Designing a minibinder against a polyketide synthase

The target is a polyketide synthase, or possibly one domain of it, from the Rhizobium/Agrobacterium group.

Target sequence: MSDVQTKFSYAEAKTWLVEKFAYKLSVPASEIDVNKIFTDFGLDSTETLVLAGEMEQWLGFELPPTAMWYHPTIEKLANYLVEAKDLFEKGEL

Starting binder, 86 residues: QEEEEEEKKRAARRFIRRLKKEFKEILKEIKKSGKGDDAIKLLRAIFADLAEAVERVKEGIDDEGIEKIMELVERLAEIIESVLEN

Predicted starting complex, target first:
């Protein structure tokens, strides 16, 4: 079984996002509300764009630049990332 | 300090470039579908505001300018979702 870093679960994506937001906001991960809309988190707009780039580096592929607006909470975005990975592997993203 | 600011500028330029590309593809698909005459009017108006916001950011990236761009993207997403839901 040759699993490389091409697979992740919803839980792994959610954890990555929670830890990244906690780091950017300088708060414990336990304070991150996975159902809060990103614009309510208080990040600078440009820091949000930096985070999006870091997310794509973690994923290993690019997302539509509008992804965080169509999926505007950590919970929704994590679900989308799993779907996006499947689509990317099929050449359909 | 300068490194952090340059990273933010790179992120903003990359986002803007990719957003323009995504807009081109979306407009092409809506025109091809034949469904979106009113949506195309709304998208053209928002695109004009976005182009203006982009020009302002090119002269000096700041949080206010990027925030305006992100607000316009949000309105775009709402219009596109509305078109695709029908």
């Amino acid at each position: 079984m040759s699993d490389v870093q091409t697979k992740f679960s919803y839980a792994e994506a959610k954890t990555w996002l929670v830890e990244k937001f906690a780091y950017k906001l300088s708060v414990p991960a336990s304070e991150i509300d996975v159902n809060k809309i990103f614009t309510d988190f208080g990040l600078d707009s440009t820091e949000t764009l930096v985070l999006a780039g870091e997310m794509e580096q973690w994923l290993g592929f690019e997302l539509p630049p509008t992804a965080m607006w169509y999926h505007p909470t950590i919970e929704k975005l994590a679900n989308y990332l799993v779907e996006a990975k499947d689509l990317f592997e099929k050449g359909e993203l | 300090q300068e490194e952090e600011e340059e990273e933010k500028k790179r992120a903003a330029r990359r986002f803007i470039r990719r957003l323009k590309k995504e807009f081109k593809e979306i407009l092409k698909e809506i025109k091809k579908s034949g469904k979106g005459d009113d949506a195309i009017k709304l998208l053209r108006a928002i695109f004009a505001d976005l182009a203006e916001a982009v020009e302002r950011v090119k002269e000096g990236i700041d949080d206010e300018g990027i925030e305006k761009i992100m607000e316009l993207v949000e309105r775009l997403a709402e219009i596109i979702e509305s078109v695709l839901e029908n």

The site spans the target's helical stretch from S45 to E56, the loop from E62 to T66, and the aromatics W69 and Y70. Acidic D44, E47, E56 and E62 accompany nonpolar L49, V50 and P65. The binder meets this surface with helices 1 and 3.

All structures and effects here are computed, with no experimental confirmation. Each step makes changes to the binder and is compared with the template, the best design so far.

Step 1. The binder receives L72I/A77V, and the predicted outcome for binding is a large improvement. On helix 3, A77 touches only target Y70, whereas the branched valine also reaches target T66 and W69. Position 72 has no steady target contact either way, so fuller packing at 77 is the likelier, though unisolated, cause. Both changes enter the template.

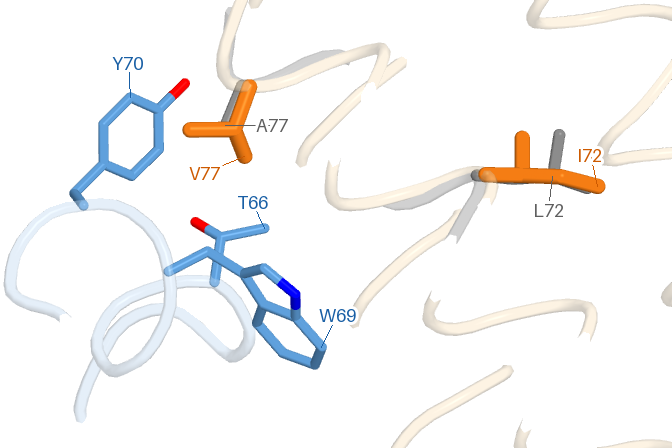
A77V and L72I near target T66, W69 and Y70, with old side chains gray, new ones orange and target residues blue. Throughout, dashed lines are the polar contacts of just the one model drawn; the description keeps to bonds found in a majority of the models.

Step 2. Following R18L/D63N, the complex is predicted to be less stable. On helix 1, R18 forms salt bridges with target E56 and E62 and hydrogen-bonds to the target's L63 backbone; leucine offers only packing. Binder N63 keeps the hydrogen bonds to target T46 and removes a like charge beside target D44, so losing the arginine probably explains the decline. The template stays.

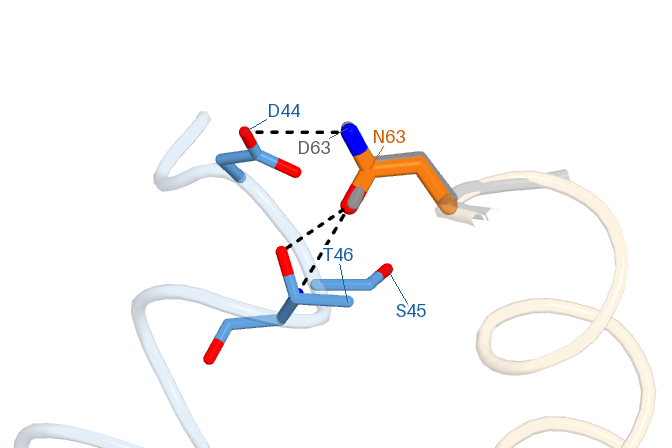
D63N beside target D44, S45 and T46.

Step 3. For predicted binding, R14H/D63Y/E67Y/V77Y is very harmful. The variant has no reliable placement, so its contacts are unknown. It gives up the arginine that pairs with target E56 and E62 and introduces three bulky tyrosines along helix 3. Lost charge and crowding are both plausible causes, and the changes are dropped.

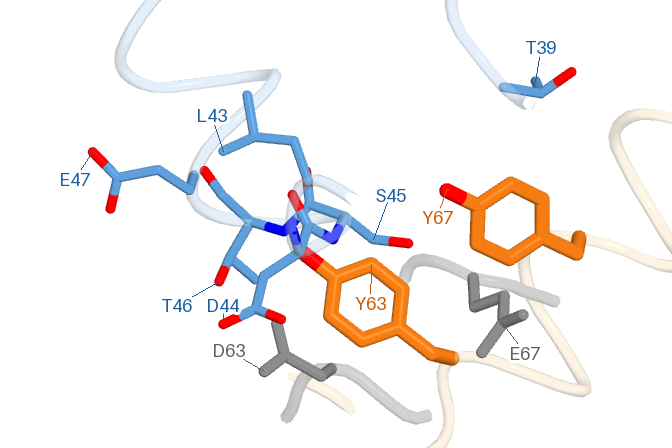
D63Y and E67Y, overlaid on the template's pose, near target D44, S45, T46 and E47.

Step 4. The modelled grip of the E7Q/K8L/F15M/D63E variant loosens sharply, again without a trustworthy pose. In the template, K8 pairs with target E47, and F15 lies against target L49, P65 and W69. Removing both the charge and the ring could be costly, but four simultaneous changes cannot be disentangled. None is kept.

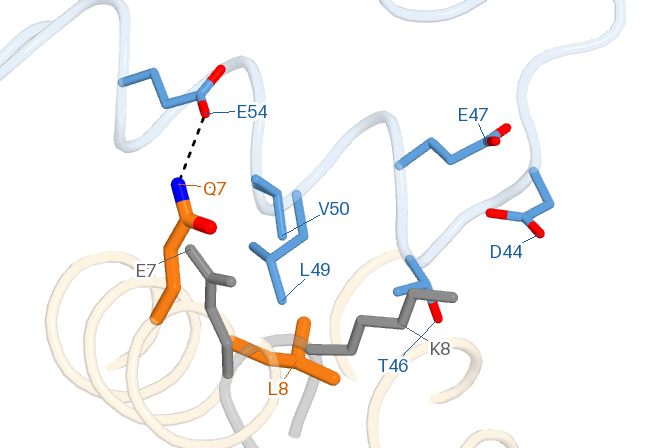
K8L and E7Q near target T46, E47, V50 and E54.

Step 5. The next changes are F15L/M70L, and the predicted outcome is a steep decline. No dependable pose emerges. Binder F15 and M70 both touch target L49 and W69, from opposite helices, and two shorter side chains may leave that greasy patch underfilled. The template is retained.

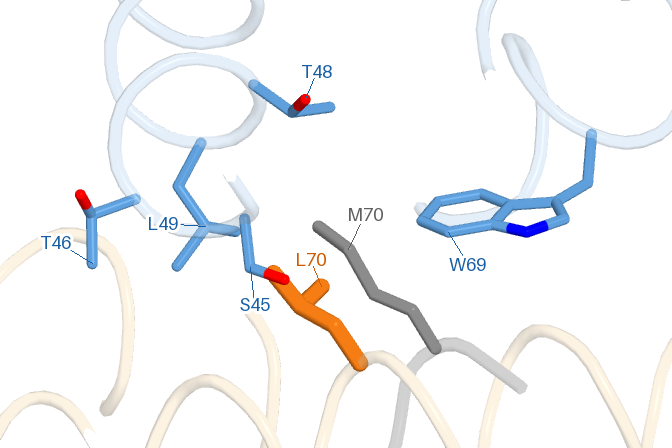
M70L near target S45, T48, L49 and W69.

Step 6. With F15L/I66D, the computed complex is far less stable and has no convincing arrangement. Binder I66 rests against target S45 and T46, so aspartate would put a negative charge near an already acidic surface. The pair is discarded. Every variant lacking F15 has now fared badly, although that residue is never changed alone.

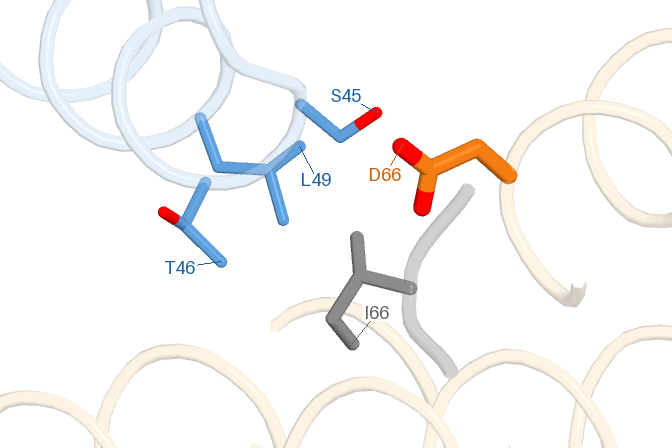
I66D, overlaid on the template's pose, near target S45, T46 and L49.

Step 7. E22Y/I80F is predicted to be very harmful to binding. On helix 1, tyrosine keeps E22's packing against target P65 and T66 and adds P64, but loses the hydrogen bond to the target's T66 backbone. Binder position 80 still only grazes target Y70, while binder M70 leaves target L49. These small shifts hardly explain so large a drop, and neither change is adopted.

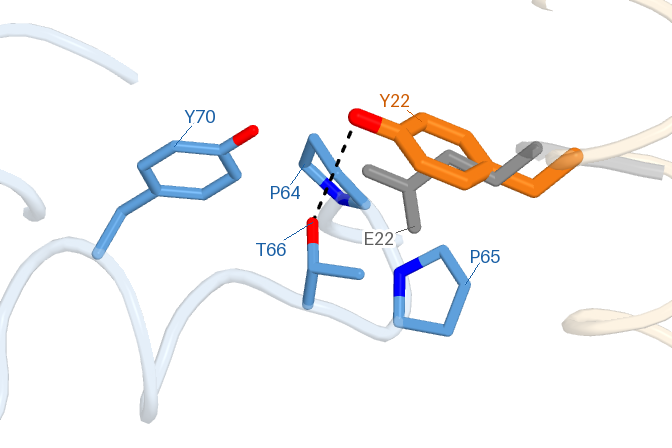
E22Y near target P64, P65, T66 and Y70.

Step 8. The predicted grip of the D63E/M70L variant tightens. Binder D63 hydrogen-bonds only to target T46, whereas the longer glutamate bonds to the backbone and side chain of both S45 and T46. That extra reach may outweigh the like charge of nearby target D44. Binder L70 keeps methionine's contacts with target S45, L49 and W69, losing T48. Both changes join the template, and their earlier appearances in steps 4 and 5 show how companions can mask a usable change.

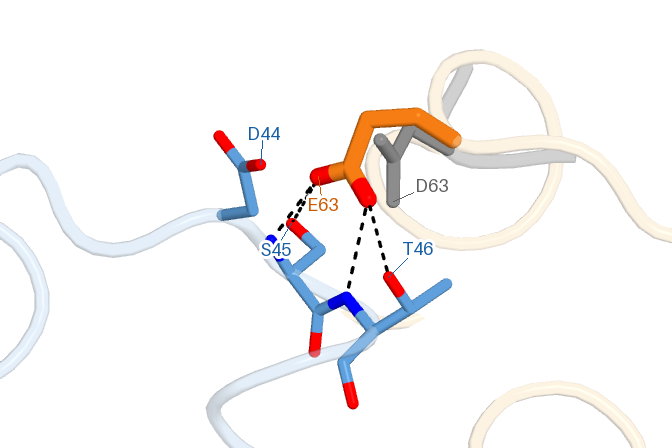
D63E beside target D44, S45 and T46.

Step 9. The binder takes L19F/E67K, and the computed outcome for binding is a large decline. On helix 1, L19 only brushes target P65 and T66. Phenylalanine settles against target T66 as binder F23 loses it, which looks like a trade rather than a gain. Binder position 67 remains peripheral, and a new salt bridge from binder K8 to target D44 does not rescue the variant. The template stands.

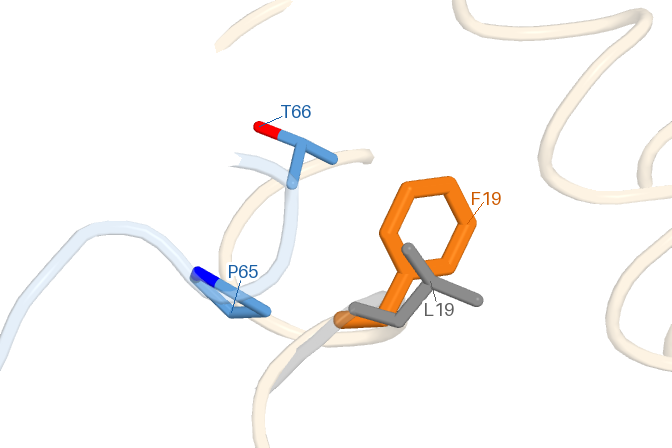
L19F near target P65 and T66.

Step 10. Following L19F/I66T, the complex is expected to be much less stable. Binder F19 again takes over from F23 at target T66. The smaller threonine at binder position 66 keeps target T46 but loses S45, and binder K8 again pairs with target D44 while leaving V50. Thinner packing may contribute, and the pair is set aside.

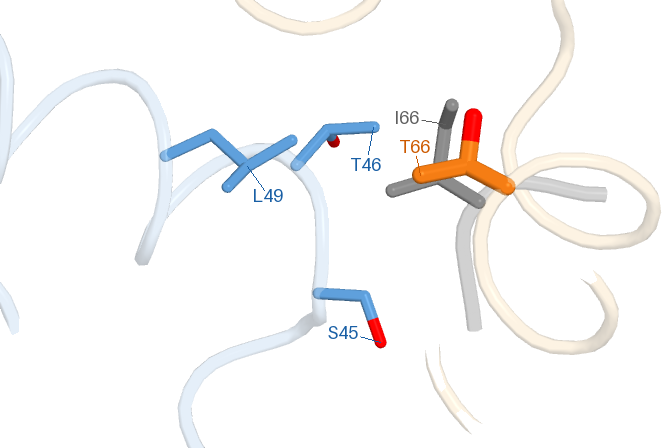
I66T near target S45, T46 and L49.

Step 11. For modelled binding, A12V/E85A is strongly detrimental. On helix 1, valine merely skims target T46 and L49, where alanine skims L49, and binder position 85 has no steady contact. Binder E7 comes away from target V50, but the contacts do not account for the size of the effect. Neither change is kept.

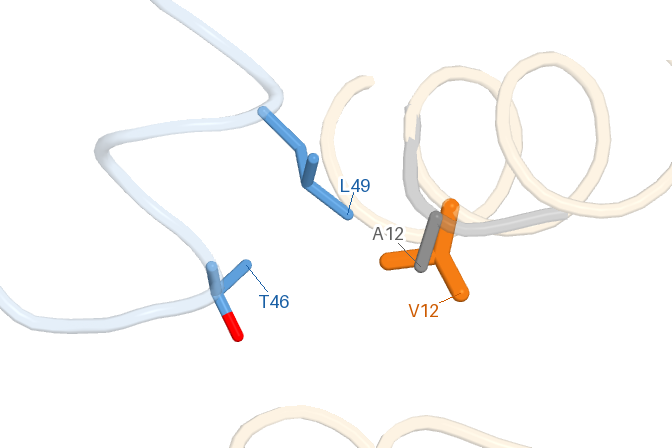
A12V near target T46 and L49.

Step 12. The predicted grip of the L19F/E81M variant loosens greatly. Methionine lies against target Y70, as glutamate does, and binder F19 once more gains target T66 while F23 loses it. Binder E63 also loses its packing on target S45 and its bond to the T46 backbone, suggesting a less snug fit. The template is unchanged.

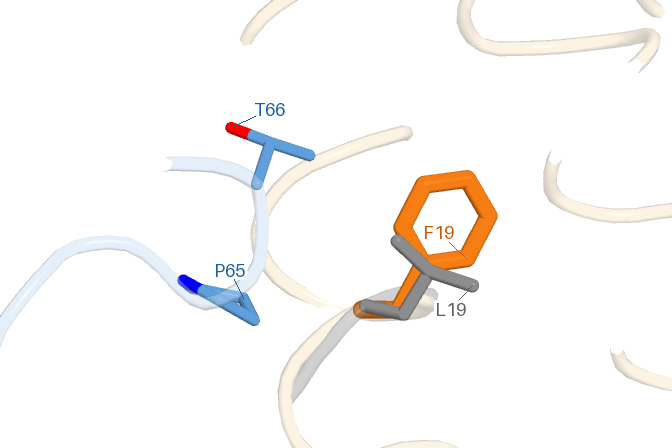
L19F beside target P65 and T66.

Step 13. The changes are A11I/L19F/I80V/E81M, and the predicted outcome is an improvement. Binder F19 now contacts target L49, P65, T66 and W69, and binder F15 gains target A52 and G53. Binder I11 touches target L49 and V50 more lightly than alanine does, V80 only grazes target Y70, and E7 moves away from target V50 and the like-charged E54. Only A11I/I80V separates this variant from step 12, so one or both may reseat the helices and let the rings fit. All four changes enter the template.

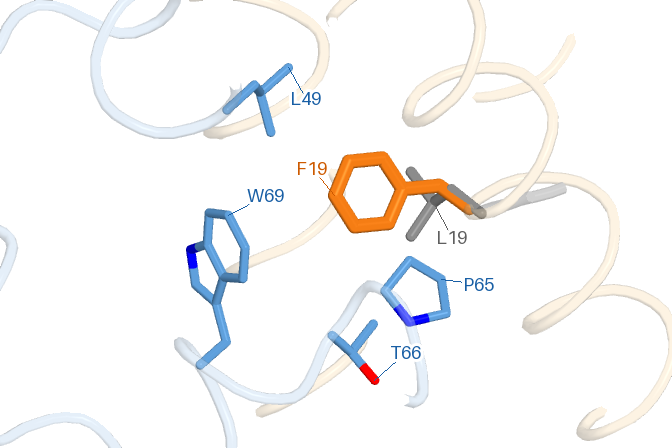
L19F among target L49, P65, T66 and W69.

Step 14. After I26E/D62S, the modelled complex is far less stable, with no reliable pose. Binder I26 scarcely reaches target Y70, and binder D62, in a loop, has no steady contact. The interface offers no clear explanation, though the binder's own fold might be disturbed. The pair is dropped.

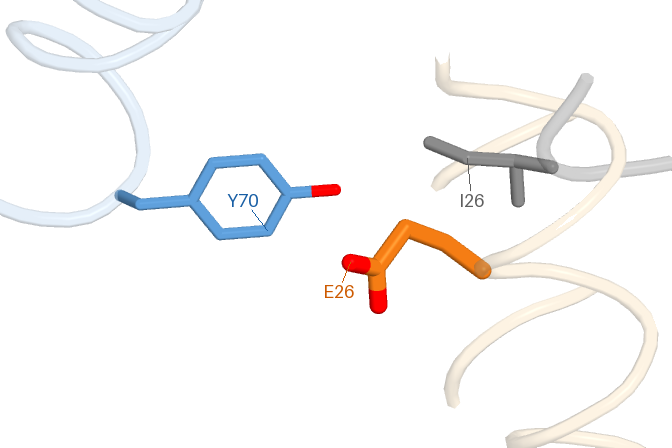
I26E, overlaid on the template's pose, near target Y70.

Step 15. A12L/E22K/L70Q/V73M is expected to harm binding severely. Binder K22 loses glutamate's packing and hydrogen bond at target T66. Polar Q70 bonds to target S45 but abandons L49 and W69, and binder M73 shifts from target W69 to L49. Although binder L12 gains target L49 and V50, F19 loses target L49 and T66. Uncovering the tryptophan is one plausible cost, and the template stays.

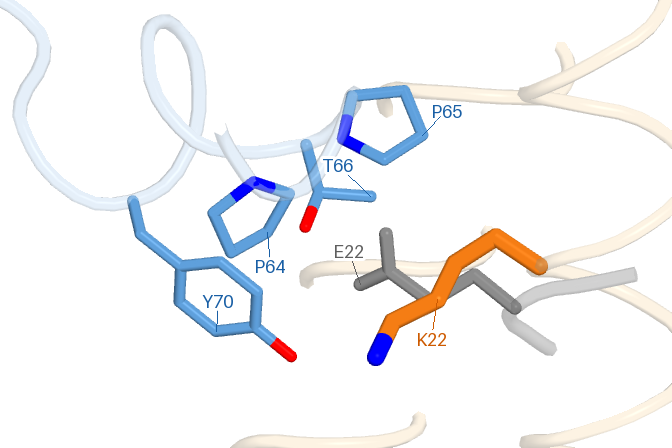
E22K near target P64, P65, T66 and Y70.

Step 16. The computed grip of the I66T/E74S variant neither tightens nor loosens appreciably. Threonine at binder position 66 keeps target S45 but loses T46, while serine replaces E74's packing on target W69 with a hydrogen bond. The effects may cancel or may both be small, but threonine is evidently tolerable in this setting, despite step 10. The template is retained.

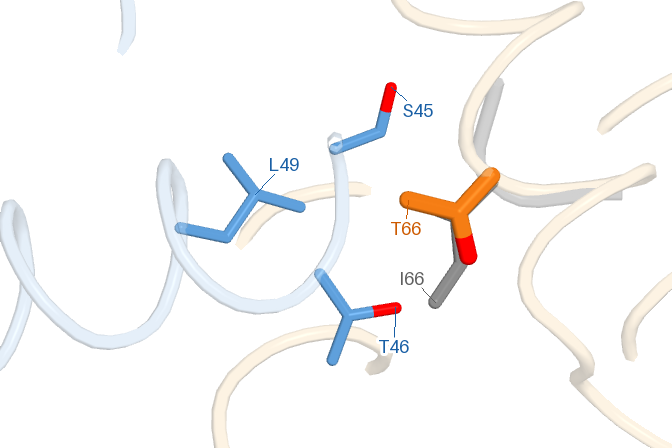
I66T beside target S45, T46 and L49.

The best design is the template from step 13, carrying A11I/L19F/D63E/M70L/L72I/A77V/I80V/E81M. It has a confidently modelled interface and is predicted to bind far better than the starting binder.

Final sequence: QEEEEEEKKRIARRFIRRFKKEFKEILKEIKKSGKGDDAIKLLRAIFADLAEAVERVKEGIDEEGIEKILEIVERLVEIVMSVLEN

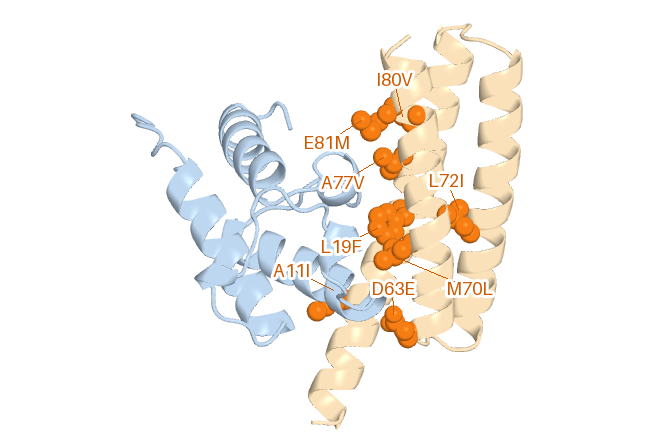
The whole final complex, with the target pale blue, the binder pale orange and side chains that differ from the start as orange spheres.

The predictions favor a nonpolar center over target L49, P65, W69 and Y70. The binder supplies it with aromatic F15 and F19 and medium-sized aliphatic L70, V73 and V77, with F19 appearing in an improved design only alongside A11I/I80V. Around this center, they favor positive K8, R14 and R18 facing target E47, E56 and E62. They also favor glutamates at binder positions 22 and 63, which hydrogen-bond to target T66 and to target S45 and T46, respectively.

The predictions argue against removing those positive charges or the ring at binder position 15, placing a negative charge at 66 or a polar side chain at 70, and crowding helix 3 with tyrosines. Because every step combines changes, these preferences are inferences, and each depends on the neighboring residues.